A binder to this site on the BLUF domain-containing protein from Paracoccus marcusii faced a mixed surface. It had to cover hydrophobic side chains on helices while accommodating the charges and amides among them.

Target sequence: MINNWLYKSTALLAPKEQKFRLLLDQARLRNANMDITGYLHWEDGMFYQWIEWPAAELQIVERFIVASTSHKDLTVLSRNSAPSRQFSGWSMALGISDEASLFSFVAARGTTTVNQEDYVASILAFMNVQVRGSDHPG

Starting nanobody (VHH): QVQLQESGGGLVQAGGSLRLSCAASGTDDRIEGAGWYRQAPGKERELVAGINRDGRTFYADSVKSRFTISRDNAKNTVYLQMNSLKPEDTAVYYCAALVFNSRFFFYWGQGTQVTVSS

Structure prediction before any mutation:
Amino acid sequence: MINNWLYKSTALLAPKEQKFRLLLDQARLRNANMDITGYLHWEDGMFYQWIEWPAAELQIVERFIVASTSHKDLTVLSRNSAPSRQFSGWSMALGISDEASLFSFVAARGTTTVNQEDYVASILAFMNVQVRGSDHPG
Amino acid sequence: QVQLQESGGGLVQAGGSLRLSCAASGTDDRIEGAGWYRQAPGKERELVAGINRDGRTFYADSVKSRFTISRDNAKNTVYLQMNSLKPEDTAVYYCAALVFNSRFFFYWGQGTQVTVSS
């Protein structure tokens, strides 16, 4: 079984900062070594992350997400278990709003933040579109 | 804390091989994982291979089947065997180690240059 979180938080780093690149380096090594996969999106000072991991690593993963100094005001939008991953092969996929906007995607679907199930589904749909687009050469 | 010393870099002809070594020293053997990054001039640093405490490995697509990461726990050393080297593999290669103690700590080596001539 694979655990997953979708969460949002206030980002304390921006993509052009050296510290942001260092965060990515560290997260990708950590994720690769702990069999963690996911997608991190940054838009307008907010992080949105889908993160998935083997059930045996539950306490460590939740602990490092909460303890991270790269963000604050963490809100868990969904928490589940599934037999398979959404982002297999991606230790951390990265989206930055310059190429594709999560907020515009959600707005185009007619989704509001008030209906949490629809909101979560829209965010995950966005992330899947971005990953498939990255793997699709043309 | 953990200190990392890389060795084994150098100049090699395309199609050749090199073996990088990363020796870890310190007072704590709770290393959760280790990896190799590379950074070519003007490019972002990329994770090319990783190995965890249990021996599970990860490779970037660009080096898969050509590079092999391994670990010798008795020597506290991580190796990167690089075969079929290409000019685009030219970079500074950095060893990194991941330690968990309430939070994750990352330790970096100073880097070793690999130059692949055509």
């Amino acid at each position: 079984m694979i655990n997953n979180w979708l969460y949002k938080s206030t980002a304390l780093l921006a993509p052009k900062e050296q510290k942001f690149r260092l965060l990515l380096d560290q997260a990708r090594l950590r994720n690769a070594n702990m069999d963690i996969t996911g997608y991190l999106h940054w838009e307008d000072g907010m992080f949105y992350q889908w993160i998935e991991w083997p059930a045996a690593e539950l306490q460590i993963v939740e602990r490092f997400i909460v303890a991270s100094t790269s963000h604050k005001d963490l809100t868990v939008l969904s928490r589940n278990s599934a037999p398979s991953r959404q982002f297999s092969g991606w230790s951390m996929a990265l989206g930055i709003s310059d190429e594709a906007s999560l907020f515009s995607f959600v707005a185009a679907r007619g989704t509001t933040t008030v209906n949490q199930e629809d909101y979560v589904a829209s965010i995950l749909a966005f992330m899947n579109v971005q990953v498939r687009g990255s793997d699709h050469p043309g | 804390q953990v200190q990392l010393q890389e060795s084994g870099g150098g100049l090699v002809q395309a199609g050749g091989s090199l073996r990088l070594s990363c020796a870890a020293s310190g007072t704590d053997d709770r290393i959760e994982g280790a990896g190799w990054y590379r950074q070519a001039p003007g490019k972002e640093r990329e994770l090319v291979a990783g190995i965890n405490r249990d021996g599970r490995t990860f490779y970037a697509d660009s080096v898969k089947s050509r590079f092999t990461i391994s670990r010798d726990n008795a020597k506290n050393t991580v190796y990167l065997q690089m075969n079929s080297l290409k000019p685009e593999d030219t970079a500074v290669y950095y060893c990194a180690a991941l330690v968990f103690n309430s939070r994750f700590f990352f330790y970096w080596g100073q880097g070793t240059q690999v130059t692949v001539s055509s």

All structures and binding effects described here were computed, and none was measured at the bench. Residues are numbered sequentially along each chain, without an antibody numbering scheme. Each variant was made from the incumbent, the best design up to that point.

## Variant 1: A34T, F104I

A34T with F104I left predicted affinity about level, and neither was kept. In CDR1, threonine only grazed target Leu29 and Asn33, as alanine had. In CDR3, isoleucine preserved the packing against target Arg30 and Phe64, suggesting that a ring was dispensable.

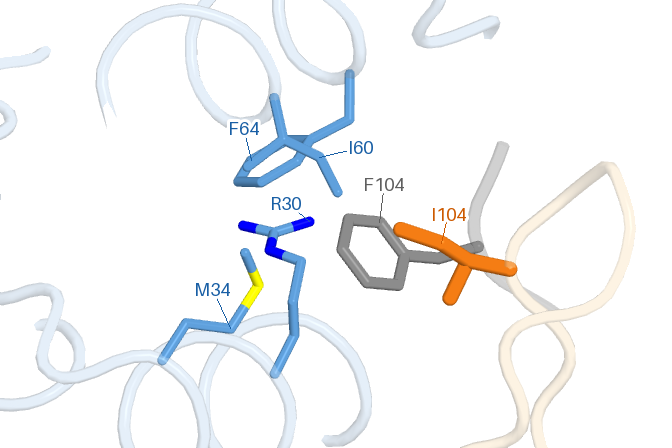
F104I is shown with the old side chain gray, the new one orange, and target Arg30, Met34, Ile60 and Phe64 blue. Throughout, dashed lines are the polar contacts of just the one model drawn; some don't hold up in repeat predictions, and the text doesn't count them.

## Variant 2: G50H, F104Y

Computed binding went down sharply with G50H and F104Y. Gly50 in CDR2 had made no lasting contact, while Phe104 had rested against target Arg30 and Phe64. The variant could not be placed reliably, leaving the cause open.

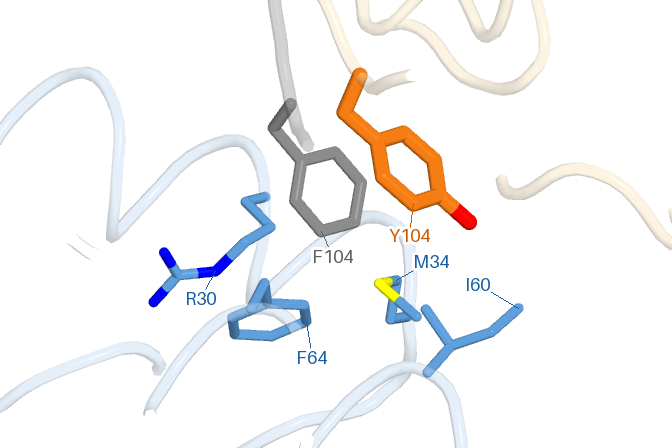
F104Y is shown with target Arg30, Met34, Ile60 and Phe64.

## Variant 3: G35Y, F106Y

The calculation strongly disfavored G35Y with F106Y. Gly35 in CDR1 had skimmed target Leu29, and Phe106 in CDR3 had covered target Gln26 and Leu29. No dependable pose emerged, although a tyrosine replacing glycine may have lacked room.

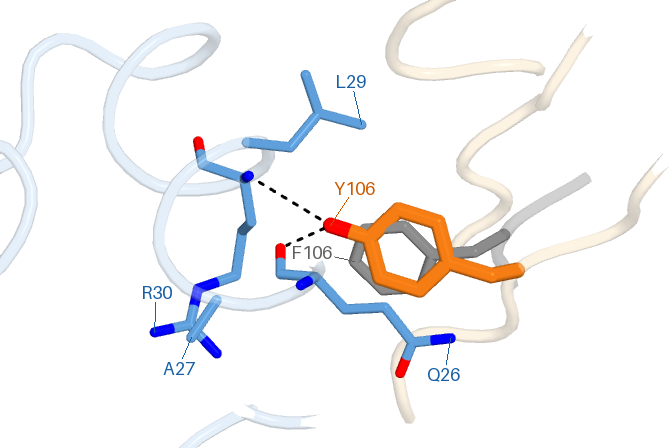
F106Y appears beside target Gln26, Leu29 and Arg30.

## Variant 4: G33I, F104I

Predicted affinity rose with G33I and F104I, and both entered the incumbent. Where Gly33 in CDR1 had scarcely reached target Asn33, isoleucine packed against target Leu29, Asn33 and Met34. The pose shifted, and Ile104 lay against target Phe64 and Ala67, forming a backbone-to-backbone hydrogen bond with the latter. Added hydrophobic burial at binder position 33 was a plausible cause, though that edit was never tested alone.

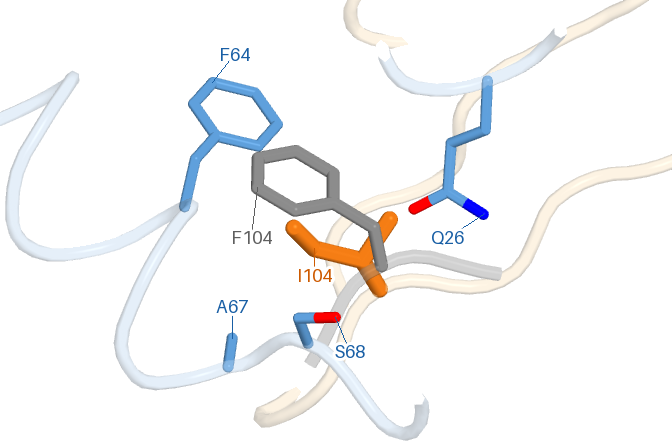
F104I is shown with target Gln26, Phe64, Ala67 and Ser68, the old binder laid onto the new pose.

## Variant 5: N52R

N52R made little difference to computed binding and was dropped. This CDR2 arginine formed a salt bridge with target Glu57 but gave up asparagine's hydrogen bond to target Asn33. Gains and losses, including others nearby, may have cancelled.

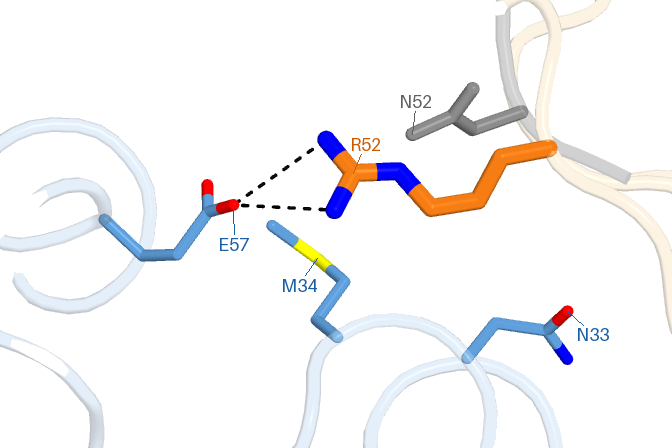
N52R appears with target Asn33, Met34 and Glu57.

## Variant 6: I51F, I104T

With I51F and I104T, the nanobody was expected to be a much weaker binder. Ile51 in CDR2 had only brushed target Asn33, whereas Ile104 had packed against target Phe64 and Ala67. The smaller, polar threonine may have suited that patch poorly, but there was no trustworthy pose to check.

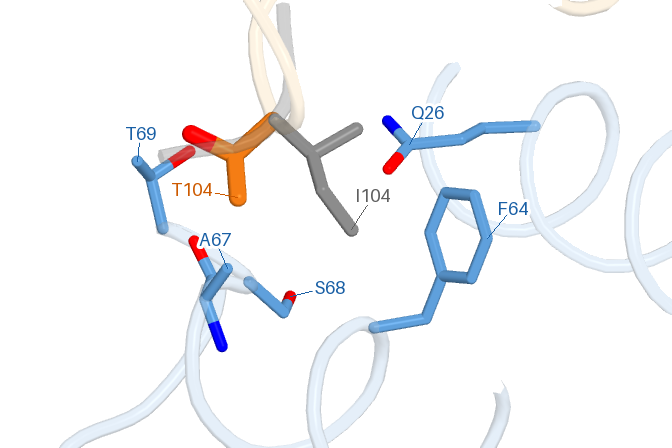
I104T is overlaid on the earlier pose, near target Phe64, Ala67 and Ser68.

## Variant 7: G50D, R103T

Predicted affinity fell steeply with G50D and R103T. Gly50 had lightly touched target Leu29 and Asn33. Arg103 in CDR3 had contacted target Thr69 and hydrogen-bonded to the backbone of target Ala67 and Ser68. The new arrangement was uncertain; either a buried carboxylate or the loss of arginine's reach could have hurt.

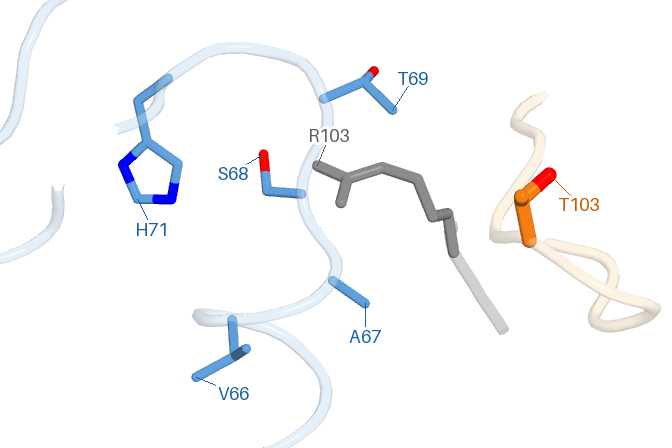
R103T is overlaid on the earlier pose, near target Ala67, Ser68 and Thr69.

## Variant 8: F58N

F58N was favored by the calculation and carried forward. The CDR2 phenylalanine had leaned on target Leu29, Ala32 and Asn33; asparagine kept the Ala32 contact and hydrogen-bonded to Asn33. The binder's Ile51 backbone also gained a bond to that residue, and its Tyr37 settled against target Leu29. A compact amide apparently suited this polar stretch better than a ring.

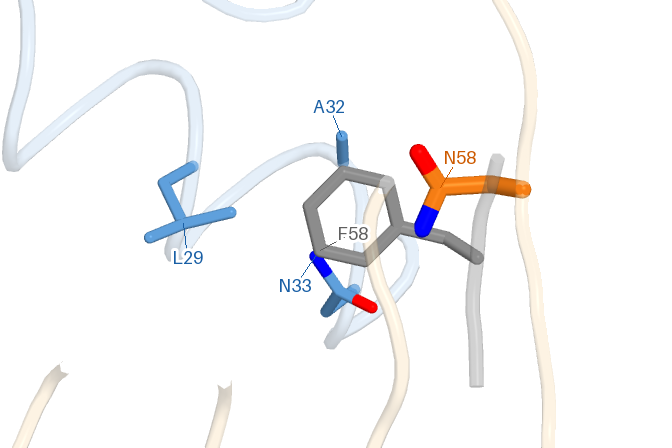
F58N is shown with target Leu29, Ala32 and Asn33.

## Variant 9: S102D, F106M

Computed binding went up with S102D and F106M, making this the incumbent. Neither CDR3 residue changed partners: Asp102 remained marginal to target Phe64 and Ala67, and Met106 lay against target Asp25 and Gln26. Elsewhere, target Arg21 gained a salt bridge with binder Glu44 and was no longer close to the like charge of binder Arg45. Flexible methionine may have eased this adjustment, but the edits were not separated.

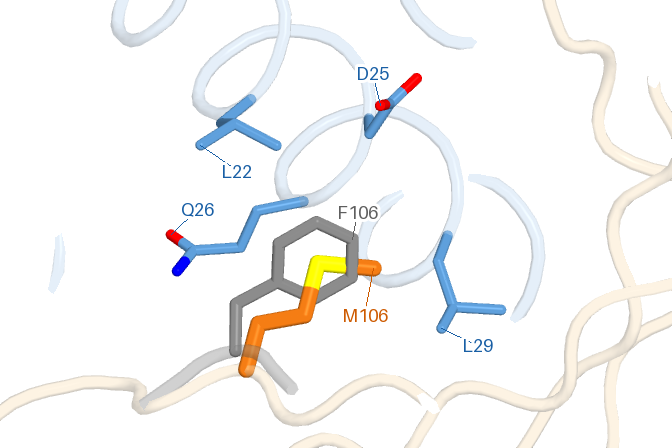
F106M appears among target Leu22, Asp25, Gln26 and Leu29.

## Variant 10: V99A, R103E

V99A with R103E lowered predicted affinity. Binder position 99 had no persistent target contact before or after. Glu103 only skirted target Phe64 and Thr69, so losing arginine's packing on Thr69 may have mattered, as might a change in CDR3 shape.

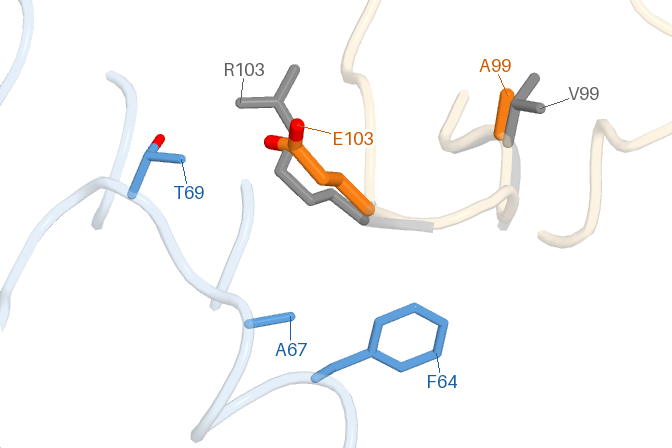
R103E and V99A are shown with target Phe64, Ala67 and Thr69.

## Variant 11: I33V, G50V

I33V with G50V was heavily disfavored by the calculation. The shorter Val33 no longer reached target Met34. Val50 added packing against target Leu29 and Ala32, yet the binder's Ile51 backbone lost its hydrogen bond to target Asn33. The added bulk may have displaced a better interaction.

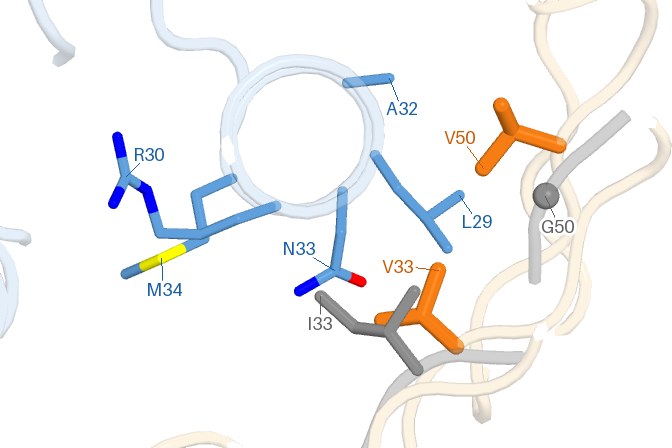
I33V and G50V appear with target Leu29, Ala32, Asn33 and Met34.

## Variant 12: A34K, M106H

A much weaker binder was expected from A34K with M106H. Ala34 had sat at the fringe of target Leu29, and Met106 against target Asp25 and Gln26. Both replacements were more polar, but without a credible pose the contacts offered no explanation.

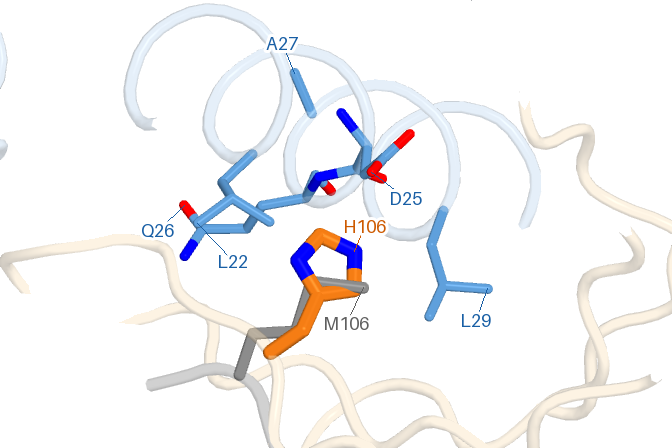
M106H is overlaid on the earlier pose, near target Asp25, Gln26 and Leu29.

## Variant 13: N52T, L98F

Computed binding dropped a long way with N52T and L98F. Asn52 had made only glancing contact with target Asn33, while Leu98 in CDR3 had nestled against target Leu29 and Arg30. A ring may have crowded that spot, though the variant's placement was unresolved.

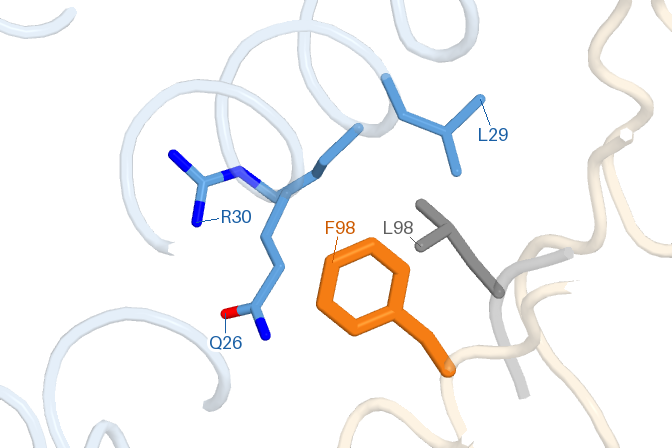
L98F is shown with target Gln26, Leu29 and Arg30.

## Variant 14: M106I

Predicted affinity fell with M106I alone. Isoleucine held on to target Gln26 but lost Asp25, and binder Glu44 stopped packing against target Arg21. Methionine's longer, unbranched chain seemingly followed the helix surface better.

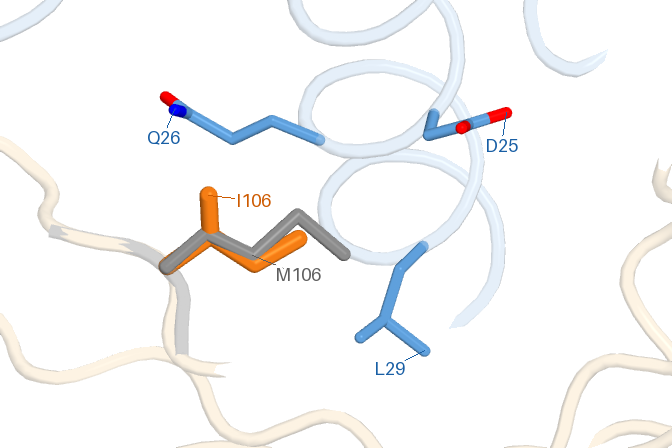
M106I appears beside target Asp25, Gln26 and Leu29.

## Variant 15: G35L, N52M

G35L and N52M together sent computed binding sharply down. Gly35 had hardly met target Leu29, nor Asn52 target Asn33, and the variant found no convincing pose. Both replacements of Gly35 added bulk, hinting at limited room, but each came with another edit.

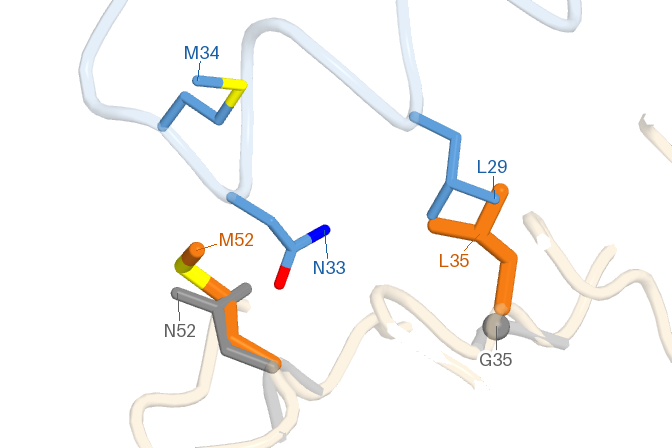
N52M and G35L are overlaid on the earlier pose, with target Leu29, Asn33 and Met34.

## Variant 16: R56F, I104H

The variant carrying R56F and I104H was expected to bind far more weakly. Phe56 in CDR2 packed against target Asn33, which arginine had merely brushed. His104 retained target Phe64 but lost isoleucine's packing on target Gln26 and Arg30, along with its backbone hydrogen bond to Gln26. Those losses probably outweighed the gains.

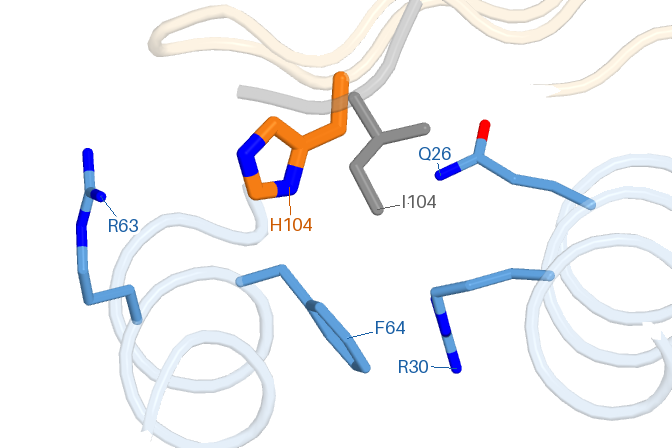
I104H is shown with target Gln26, Arg30, Arg63 and Phe64.

## Variant 17: G50T, L98W

G50T with L98W brought a large fall in predicted affinity. Both enlarged binder residues beside target Leu29, which Gly50 had grazed and Leu98 had packed against. Crowding was plausible, but the modelled complex was too uncertain to confirm it.

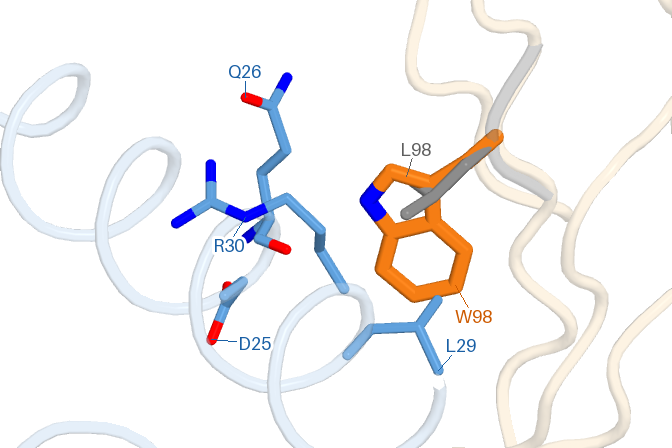
L98W is overlaid on the earlier pose, near target Gln26, Leu29 and Arg30.

## The final design and what the predictions favored

Variant 9 was the best overall, carrying G33I, F58N, S102D, F104I and F106M. It was expected to be a much stronger binder than the start, with moderate confidence in its predicted interface.

Final sequence: QVQLQESGGGLVQAGGSLRLSCAASGTDDRIEIAGWYRQAPGKERELVAGINRDGRTNYADSVKSRFTISRDNAKNTVYLQMNSLKPEDTAVYYCAALVFNDRIFMYWGQGTQVTVSS

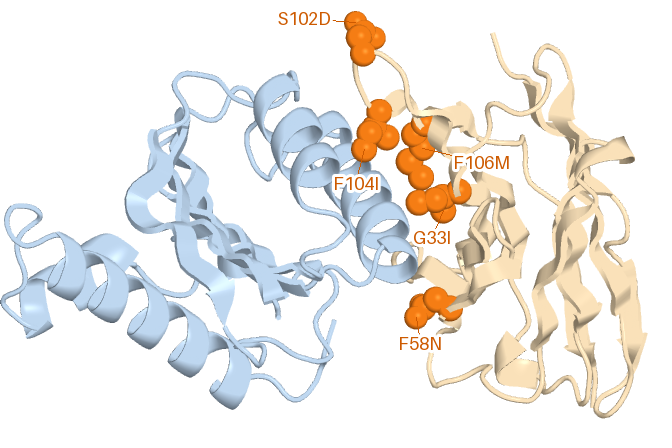
The final complex has the target pale blue, the binder pale orange, and side chains that differ from the start as orange spheres.

The predictions favored hydrophobic side chains fitted around target Leu29, Met34 and Phe64. Binder Ile33, Tyr37, Leu47 and Leu98 surrounded the leucine, while Phe100 spanned target Met34, Ile60 and Phe64. Binder position 104 accepted isoleucine or phenylalanine, and position 106 did better with methionine than isoleucine.

Around that core, the calculation favored a small amide at binder position 58. The best design also paired framework Glu44 and Arg45 with target Arg21 and Asp25, bonded its Ile51 backbone to target Asn33, and rested Arg103 on target Thr69.

The predictions argued against replacing binder Gly35 or Gly50, putting aromatics at position 98, placing polar groups at 104, or giving up Arg103. Each of these cautions came from paired edits, so it reflected a recurring pattern rather than an isolated effect.